# Design review of a minibinder against the uncharacterized protein aq_1583 from Aquifex aeolicus

Target sequence, aq_1583: MEEGIKMGTKLTSLFKEGEKYQINTKYKELPIKTNLKLLWIDENMKLLGFSIGACVFKGAFTPGTEVYIKINGKYAYGKVFSCSNELVIEFKEIRKEPEFIRRRTVRVEPDPANPVVVELKVDSYSIKTKAKDISETGVGVILEKDKPESAEVIDIIQKNPNSWFDLYVHLPKHGTAHAKGRVRNLSIEEEGIYIRIGFEAEYSKEDREKVRRYVFERQQEIIKSLKML

Starting binder sequence: DIIRRIREIFRRLRERLRRGGNTPKGQTARRILRDLEDRMDKVRRSGSFDEAELEQIEASLIALERRLNQ

This is the structural model for those sequences.
């Protein structure tokens, strides 16, 4: 197996000043892709400076934001160091293609002011929560670790990873969609207070259309808000 | 208060870079610092003092100062 590029590898072996590179990030679950000219490399500080130019997606590049720079079928993973007239990225390591670039359906982050409420039915438990993200084929929900019902539900889901659970997804202005959900992943979020559960979601044709319309409308809102930044 | 913190970090970084000579690391830091100063000037001229902008400027300044300590 060919060994990946190590942290000790010189940035000048990966990047050439004056060349354009495809820079990828995720903004409210939407993949953002832009091509920027590399202006300078600082090998010591492991920093790359790109001309931001007239990039309309500048607002997606806030300090600390994860970025992926495409290089010969692999990606240079890094984090935004600063972004003003130049986008400065701190190089971390070489990685394979991130999942969000390969998505086949659009995924969005609901507006906190207009939440997508999800009712999760697990055995005798019925928990109302908010969707962290949603697509035609998936929904991510958030549970508080400290609540007894949440702890029980999380335990049941972990012990039954192939089970399909009922989800009732309330879409602002688009009604309620019923899904059968199967867990795909669990992650700790917001400094250990919450557990995010990512469900693979199957809907009827009618309910999938409700979700599709919601997702499309929300996508338009996100893009509009980004261009205003 | 956030504005005061930002001014102090700018002052510390300017002084440090003035003392440090013309090293490649210093040149990069000056370039980044100049870009952040331009961004801060835009915030001042707008008069809005957007808190999100100020927080981003402060975060980058703190990161720059931390990196120079390494």
């Amino acid at each position: 197996m060919e060994e990946g590029i190590k942290m000790g590898t010189k940035l000048t072996s990966l990047f050439k000043e004056g060349e354009k590179y495809q820079i990828n990030t995720k903004y409210k679950e939407l993949p953002i892709k832009t091509n920027l000219k590399l202006l300078w490399i600082d090998e010591n500080m492991k920093l790359l400076g790109f001309s931001i130019g007239a990039c309309v997606f500048k607002g997606a590049f806030t300090p600390g934001t994860e970025v992926y720079i495409k290089i010969n079928g692999k990606y240079a993973y890094g984090k935004v160091f600063s972004c003003s007239n130049e986008l400065v990225i701190e190089f971390k390591e070489i990685r394979k293609e991130p999942e969000f670039i390969r998505r086949r359906t659009v995924r969005v982050e609901p507006d906190p002011a207009n939440p997508v409420v999800v009712e999760l039915k697990v055995d005798s438990y019925s928990i109302k929560t908010k969707a962290k993200d949603i697509s035609e084929t998936g929904v991510g929900v958030i549970l508080e670790k400290d609540k007894p019902e949440s702890a029980e539900v999380i335990d049941i889901i972990q012990k039954n990873p192939n089970s399909w659970f009922d989800l009732y997804v309330h879409l602002p202005k688009h009604g309620t969609a019923h899904a059968k959900g199967r867990v795909r992943n669990l992650s700790i979020e917001e400094e250990g207070i919450y557990i995010r559960i990512g469900f693979e979601a199957e809907y009827s044709k009618e309910d999938r259309e409700k979700v599709r319309r919601y997702v499309f409308e929300r996508q338009q809102e996100i893009i509009k808000s980004l261009k205003m930044l | 208060d956030i504005i005061r913190r930002i001014r102090e970090i700018f002052r510390r970084l300017r002084e440090r870079l003035r003392r440090g000579g013309n090293t490649p690391k210093g040149q990069t830091a000056r370039r980044i610092l100049r870009d952040l100063e331009d961004r801060m000037d835009k915030v001042r001229r707008s008069g809005s003092f957007d808190e999100a902008e100020l927080e981003q400027i402060e975060a980058s300044l703190i990161a720059l100062e931390r990196r120079l300590n390494q």

All structures and binding outcomes described here were computed, and none was measured in the laboratory.

## A59->E and R67->Y

The first candidate carried A59->E and R67->Y in the binder's third helix and was a far poorer predicted binder than the starting design, which remained the current lead. R67 had rested against target M45, hydrogen-bonded to its backbone and formed a salt bridge with target E90. A59 had only grazed target P63.

The candidate could not be placed reliably on the target. Tyrosine cannot replace arginine's charge pairing, which may explain the loss, but the new glutamate could also have contributed.

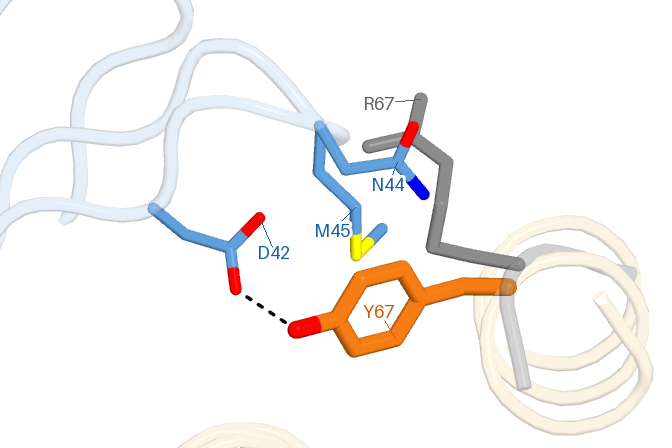
R67->Y near target D42, N44 and M45, with the old binder laid onto the new pose, the old side chain gray, the new one orange and target residues blue. Here and below, any dashes link polar atoms that lie close in one sampled model; the description keeps to bonds found in a majority of the models.

## I9->A, A52->R and Q56->N

Combining I9->A, A52->R and Q56->N left predicted affinity about the same, and the current lead stayed. Position 9, in the first helix, had no lasting target contact. In the third helix, R52 brushed target Y27, G59, T62 and L229, while N56 lay against target T62 and P63 as the longer glutamine had.

Elsewhere, binder K42 gained a hydrogen bond to target N85, A59 settled against target P63, and R67 traded packing against target E90 for F81. These shifts brought no net benefit.

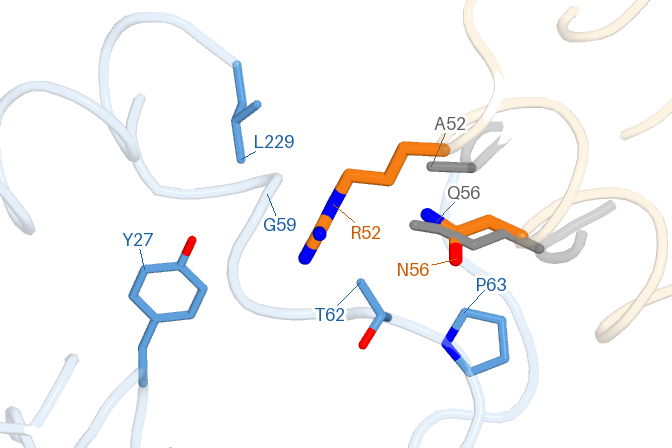
Q56->N and A52->R with target Y27, G59, T62, P63 and L229.

## R16->Q and S48->D

Predicted affinity increased with R16->Q and S48->D, and this candidate became the current lead. Neither position 16 in the first helix nor position 48 in the loop before the third helix held a stable target contact, before or after, so the contacts do not explain the gain. Both substitutions made the binder less positive, and aspartate often suits turns, so an effect on charge or loop shape is possible.

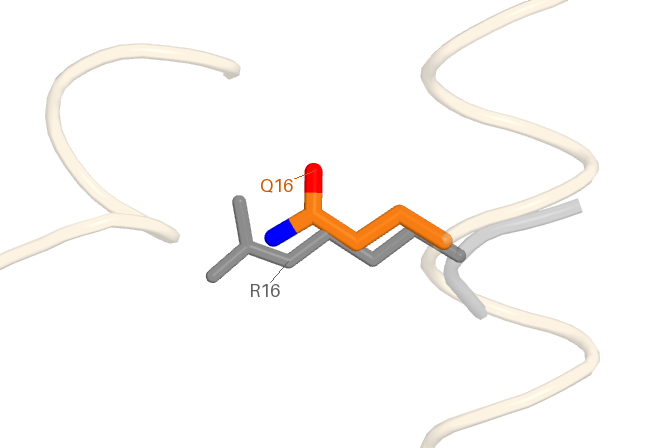
R16->Q, with no target residue near enough to be drawn.

## R31->N

The single substitution R31->N, in the second helix, was computed to be strongly unfavorable and was dropped. R31 had lain against target W40 and formed a salt bridge with target E86, whereas the asparagine candidate had no dependable binding pose. Asparagine is short and neutral, and probably could neither cover the tryptophan ring nor reach the glutamate.

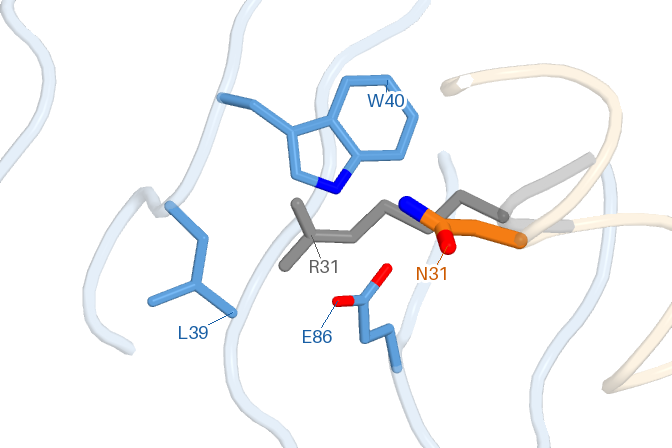
R31->N with target L39, W40 and E86.

## T28->R and D35->S

Together, T28->R and D35->S in the second helix sharply decreased predicted affinity, and neither was kept. T28 had nestled among target W40, D42 and M45, with a hydrogen bond to D42. D35 had lain along target S84 and N85, hydrogen-bonding across the target loop from S84 to E86.

The binder moved to a different pose, in which R28 only skimmed target I41 and D42, while S35 met target F81 and hydrogen-bonded to target S82. Arginine may have been too large for the threonine's site, though the two effects were not separated.

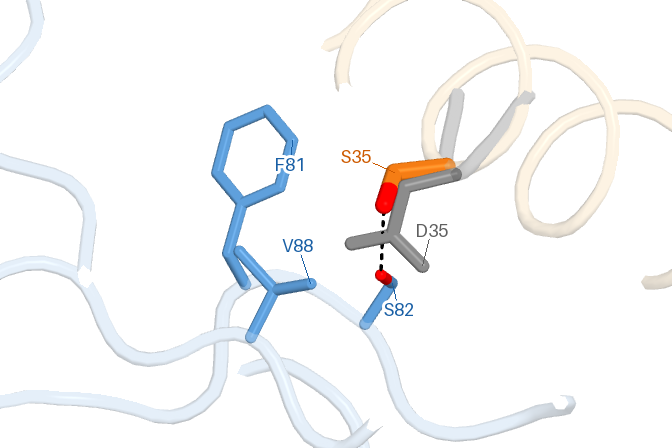
D35->S with target F81, S82 and V88, the old binder laid onto the new pose.

## A63->I

On its own, A63->I produced a much poorer predicted binder, leaving the current lead in place. The methyl group of A63, in the third helix, had sat directly against target F81. With isoleucine, no reliable pose emerged. The likely reason is that the helix passed too close to the aromatic ring to admit a bulky, branched side chain, even a hydrophobic one.

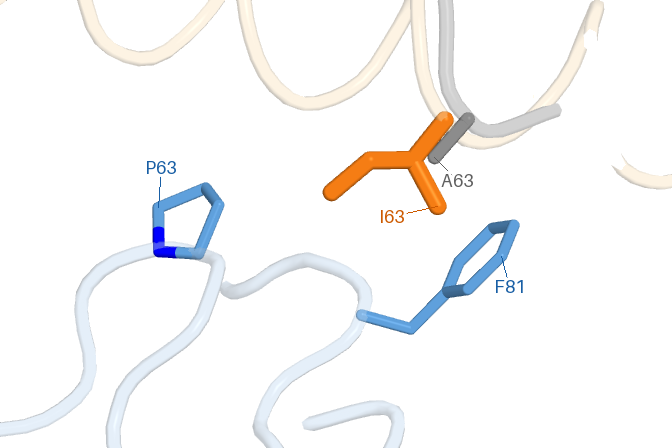
A63->I with target P63 and F81.

## D48->Y and Q56->N

The candidate with D48->Y and Q56->N showed a large decrease in predicted affinity and was set aside. N56 preserved the packing against target T62 and P63, and loop position 48 still had no persistent target contact. Binder P24 gained contact with target E2, while D38 lost a hydrogen bond to target N85.

These small changes hardly account for the drop. Because Q56->N had been tolerated in an earlier combination, suspicion falls on the tyrosine, perhaps through an effect on the binder's loop.

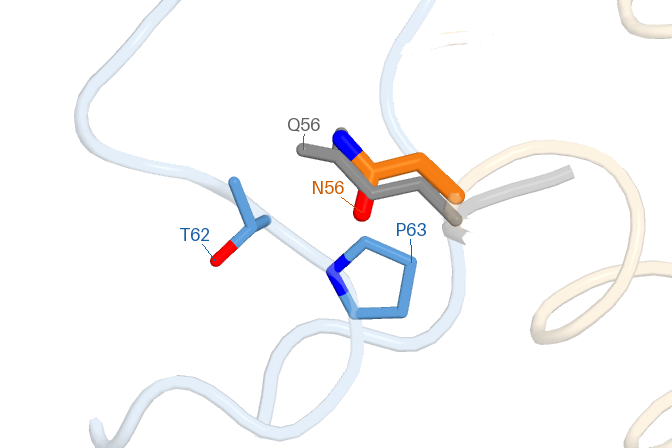
Q56->N with target T62 and P63.

## A52->R, Q56->N and R67->K

Three substitutions in the third helix, A52->R, Q56->N and R67->K, were computed to be slightly favorable and passed into the current lead. R52 made glancing contact with target Y27, G59, T62 and L229, where alanine had made none that lasted. N56 stayed against target T62 and P63.

K67 preserved arginine's interactions with target M45 and E90, including the backbone hydrogen bond and the salt bridge, and also leaned on target F81. Lysine's positive charge on a flexible hydrocarbon stem appeared to suit the site, although the small gain cannot be assigned to any one substitution.

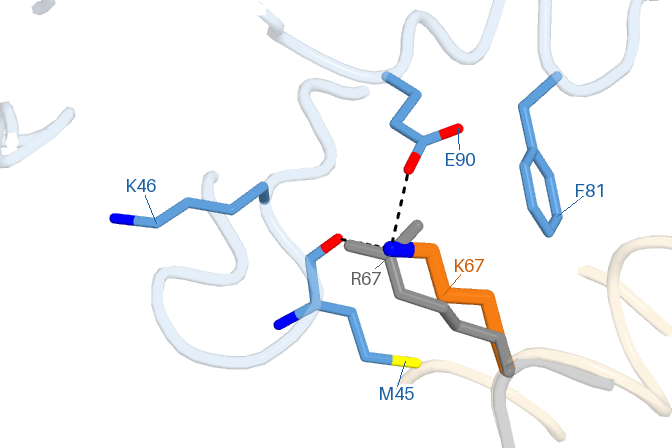
R67->K with target M45, K46, F81 and E90.

## R31->Y and N56->R

Predicted affinity fell steeply with R31->Y and N56->R, so the current lead was unchanged. Y31 still lay against target W40 but offered target E86 a hydrogen bond and packing in place of a salt bridge. R56 kept the contacts with target T62 and P63.

Nearby, binder I32 lost its packing against target W40 and V88, and D35 lost its backbone hydrogen bond to target S84. This suggests that one or both new side chains disturbed the seating of the second helix.

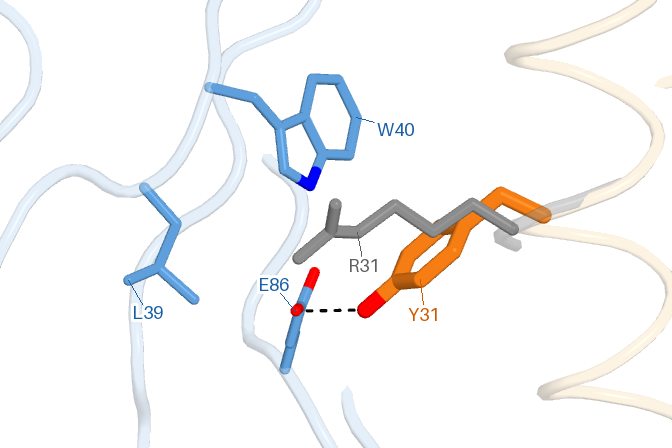
R31->Y with target L39, W40 and E86.

## R18->A, P24->Q and R39->E

The combination of R18->A, P24->Q and R39->E was computed to be roughly neutral and was not carried forward. Position 18 stayed off the interface, and Q24 lightly touched target I41, D42 and N44, where proline had brushed only D42.

In the second helix, R39 had hydrogen-bonded to the backbone of target C83 and rested on target S84. E39 stayed against that serine, hydrogen-bonded to it and formed a salt bridge with target K58, while binder K67 lost packing against target E90. The gains and losses may have canceled.

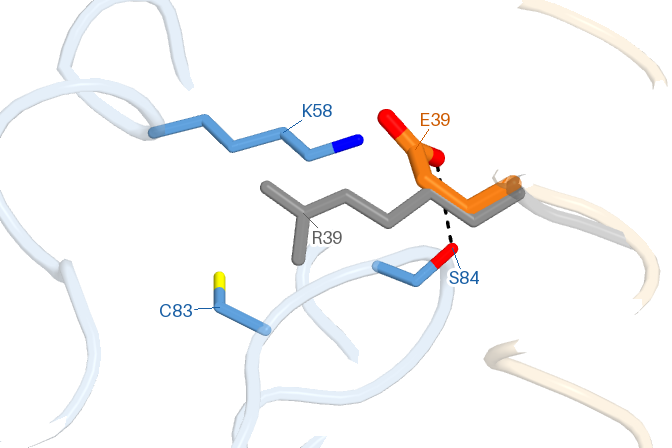
R39->E with target K58, C83 and S84.

## R39->E, D41->A and A63->G

A candidate bearing R39->E, D41->A and A63->G was about as good a predicted binder as the current lead and did not replace it. E39 again exchanged the bond to target C83 for a salt bridge with target K58 and a hydrogen bond to target S84. Position 41 had no regular target partner.

G63 kept only a faint contact with target F81. In this combination, removing the methyl group was tolerated, which fits the idea that isoleucine had been too bulky there.

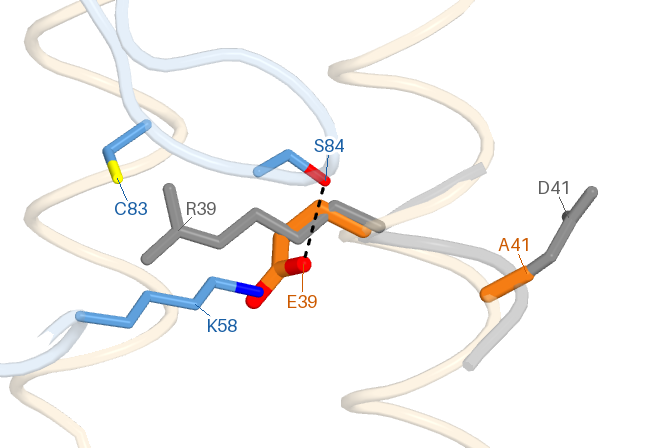
R39->E and D41->A with target K58, C83 and S84.

## R31->M and D35->Q

Predicted affinity hardly moved with R31->M and D35->Q, and neither was retained. M31 covered target W40 without the salt bridge to target E86. Q35 replaced aspartate's network along the target loop with a hydrogen bond to target E86, and removed a negative charge that had sat close to that glutamate.

Binder I32 lost packing against target W40 and V88, while R39 and R52 gained hydrogen bonds to target S84 and the target G59 backbone, respectively. Relief of charge repulsion may have offset the losses. The salt bridge at position 31 was dispensable in this pairing, and the lost I32 contacts did not by themselves mark a poorer design.

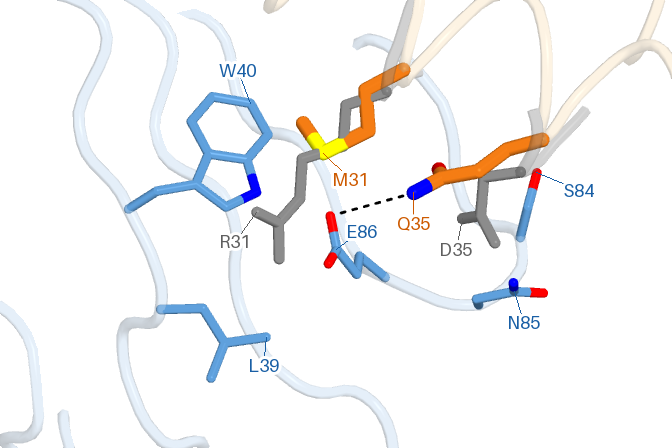
D35->Q and R31->M with target L39, W40, S84, N85 and E86.

## F10->Q, P24->Q and E53->K

Introducing F10->Q, P24->Q and E53->K made no appreciable difference to predicted affinity, and the current lead stood. Positions 10 and 53 formed no lasting target contacts in either version. Q24, at the start of the second helix, merely skimmed target I41 and D42, consistent with a peripheral position.

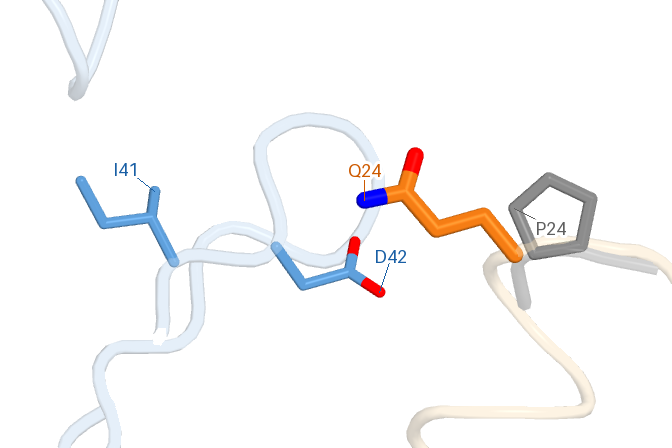
P24->Q with target I41 and D42.

## P24->R and S60->K

The pair P24->R and S60->K was computed to be highly unfavorable and was discarded. R24 remained at the margin, near target I41 and D42. In the third helix, S60 had hydrogen-bonded to the backbone of target F81 and fitted against target S82. K60 kept that bond but lay against target P63 and F81 instead.

Binder K67 and L68 gained contacts with target L47 and M45, respectively, while I32 came away from target W40 and V88 and D35 lost its backbone bond to target S84. A long lysine in the serine's place plausibly shifted the helices, though it was not tested alone.

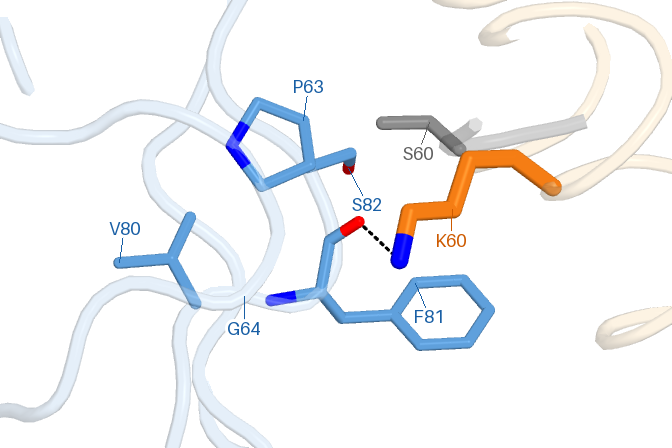
S60->K with target P63, G64, V80, F81 and S82.

## R4->Q, D35->G and R39->E

With R4->Q, D35->G and R39->E, predicted affinity was essentially unchanged, and the candidate was not adopted. Position 4 lay outside the interface. G35 only grazed target S84 and N85, E39 paired with target K58, and K67 lost packing against target E90.

Giving up aspartate's hydrogen bonds cost surprisingly little. Their value may have been partly offset by repulsion from target E86, or the new salt bridge may have compensated.

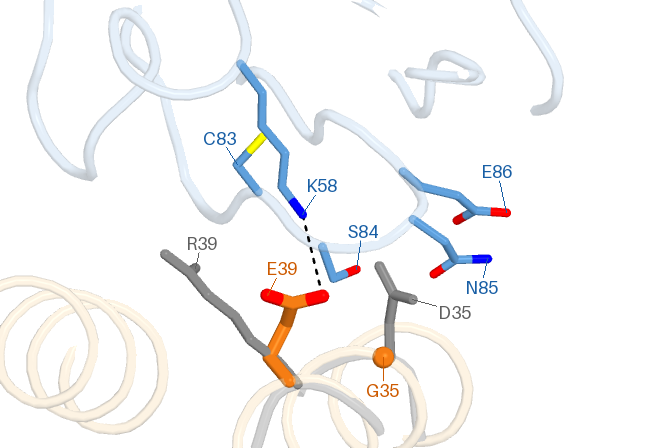
D35->G and R39->E with target K58, C83, S84, N85 and E86.

## R39->N

The lone substitution R39->N gave a slightly better predicted binder, which became the current lead. N39 still rested on target S84 but lacked arginine's hydrogen bond to the backbone of target C83. Binder R52 gained a hydrogen bond to the backbone of target G59. That bond may have helped, as may the removal of a positive charge near target K58, although the candidates with glutamate here had shown no net gain.

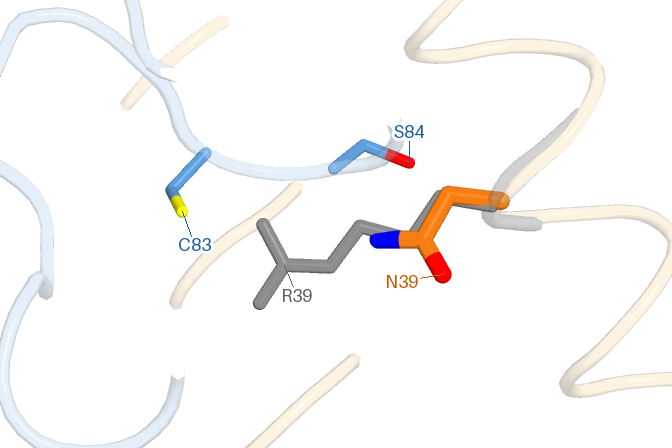
R39->N with target C83 and S84.

## I6->V and G21->K

The substitutions I6->V and G21->K were computed to be about neutral and were not kept. Neither position 6 in the first helix nor position 21 in the following loop engaged the target consistently. Binder D38 gained a hydrogen bond to target N85, while R52 lost its bond to target G59 and its packing against target L229, apparently an even exchange.

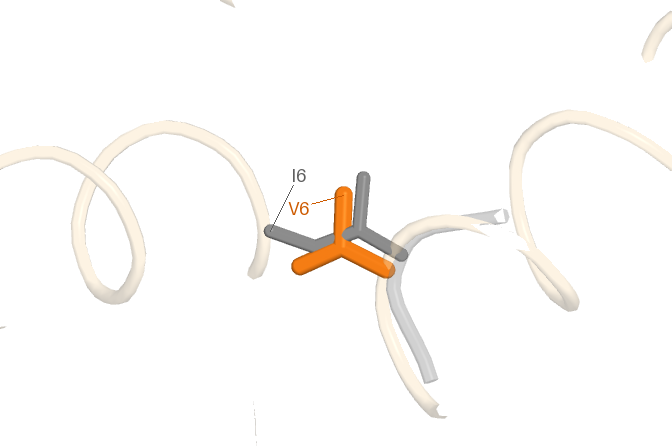
I6->V, with no target residue near enough to be drawn.

## The resulting design and what the predictions favor

The best design overall was the R39->N candidate, which also carried R16->Q, S48->D, A52->R, Q56->N and R67->K. It was a far better predicted binder than the starting design, and its interface was modelled with confidence.

Final binder sequence: DIIRRIREIFRRLREQLRRGGNTPKGQTARRILRDLEDNMDKVRRSGDFDERELENIEASLIALERKLNQ

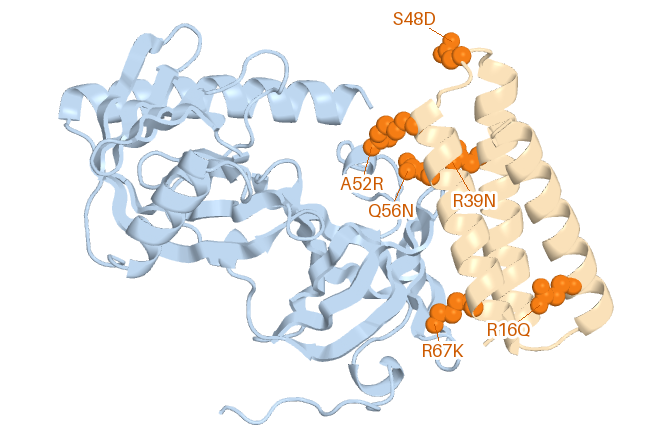
The whole final complex, with the target pale blue, the binder pale orange and the side chains that differ from the start as orange spheres.

The predictions favor a binder whose second and third helices cover the hydrophobic surface of target W40, M45, F81 and V88, with polar contacts around it. On the second helix, that means a compact threonine at 28 bonding to target D42, a hydrophobic residue at 32, and a long, flexible side chain at 31 over target W40. Arginine served there, as did methionine alongside Q35. Binder D35 and K42 hydrogen-bonded to target N85, though position 35 accepted glutamine or glycine in combination. At 39, neutral asparagine was slightly preferred to arginine.

On the third helix, the predictions favor small residues at 60 and 63 beside target F81, with binder L64 against the same ring. They also favor a long, positive side chain at 67 that reaches target M45 and E90. At the edge, either glutamine or asparagine at 56 fitted against target T62 and P63, and arginine at 52 reached the target G59 backbone. Aspartate at loop position 48 is worth keeping despite its lack of a stable target contact.

The clearest substitutions to avoid are asparagine at 31 and isoleucine at 63, each computed to be strongly unfavorable alone. Arginine at 28, lysine at 60 and tyrosine at 31, 48 or 67 are also suspect, but each was tested with another substitution that may share the blame.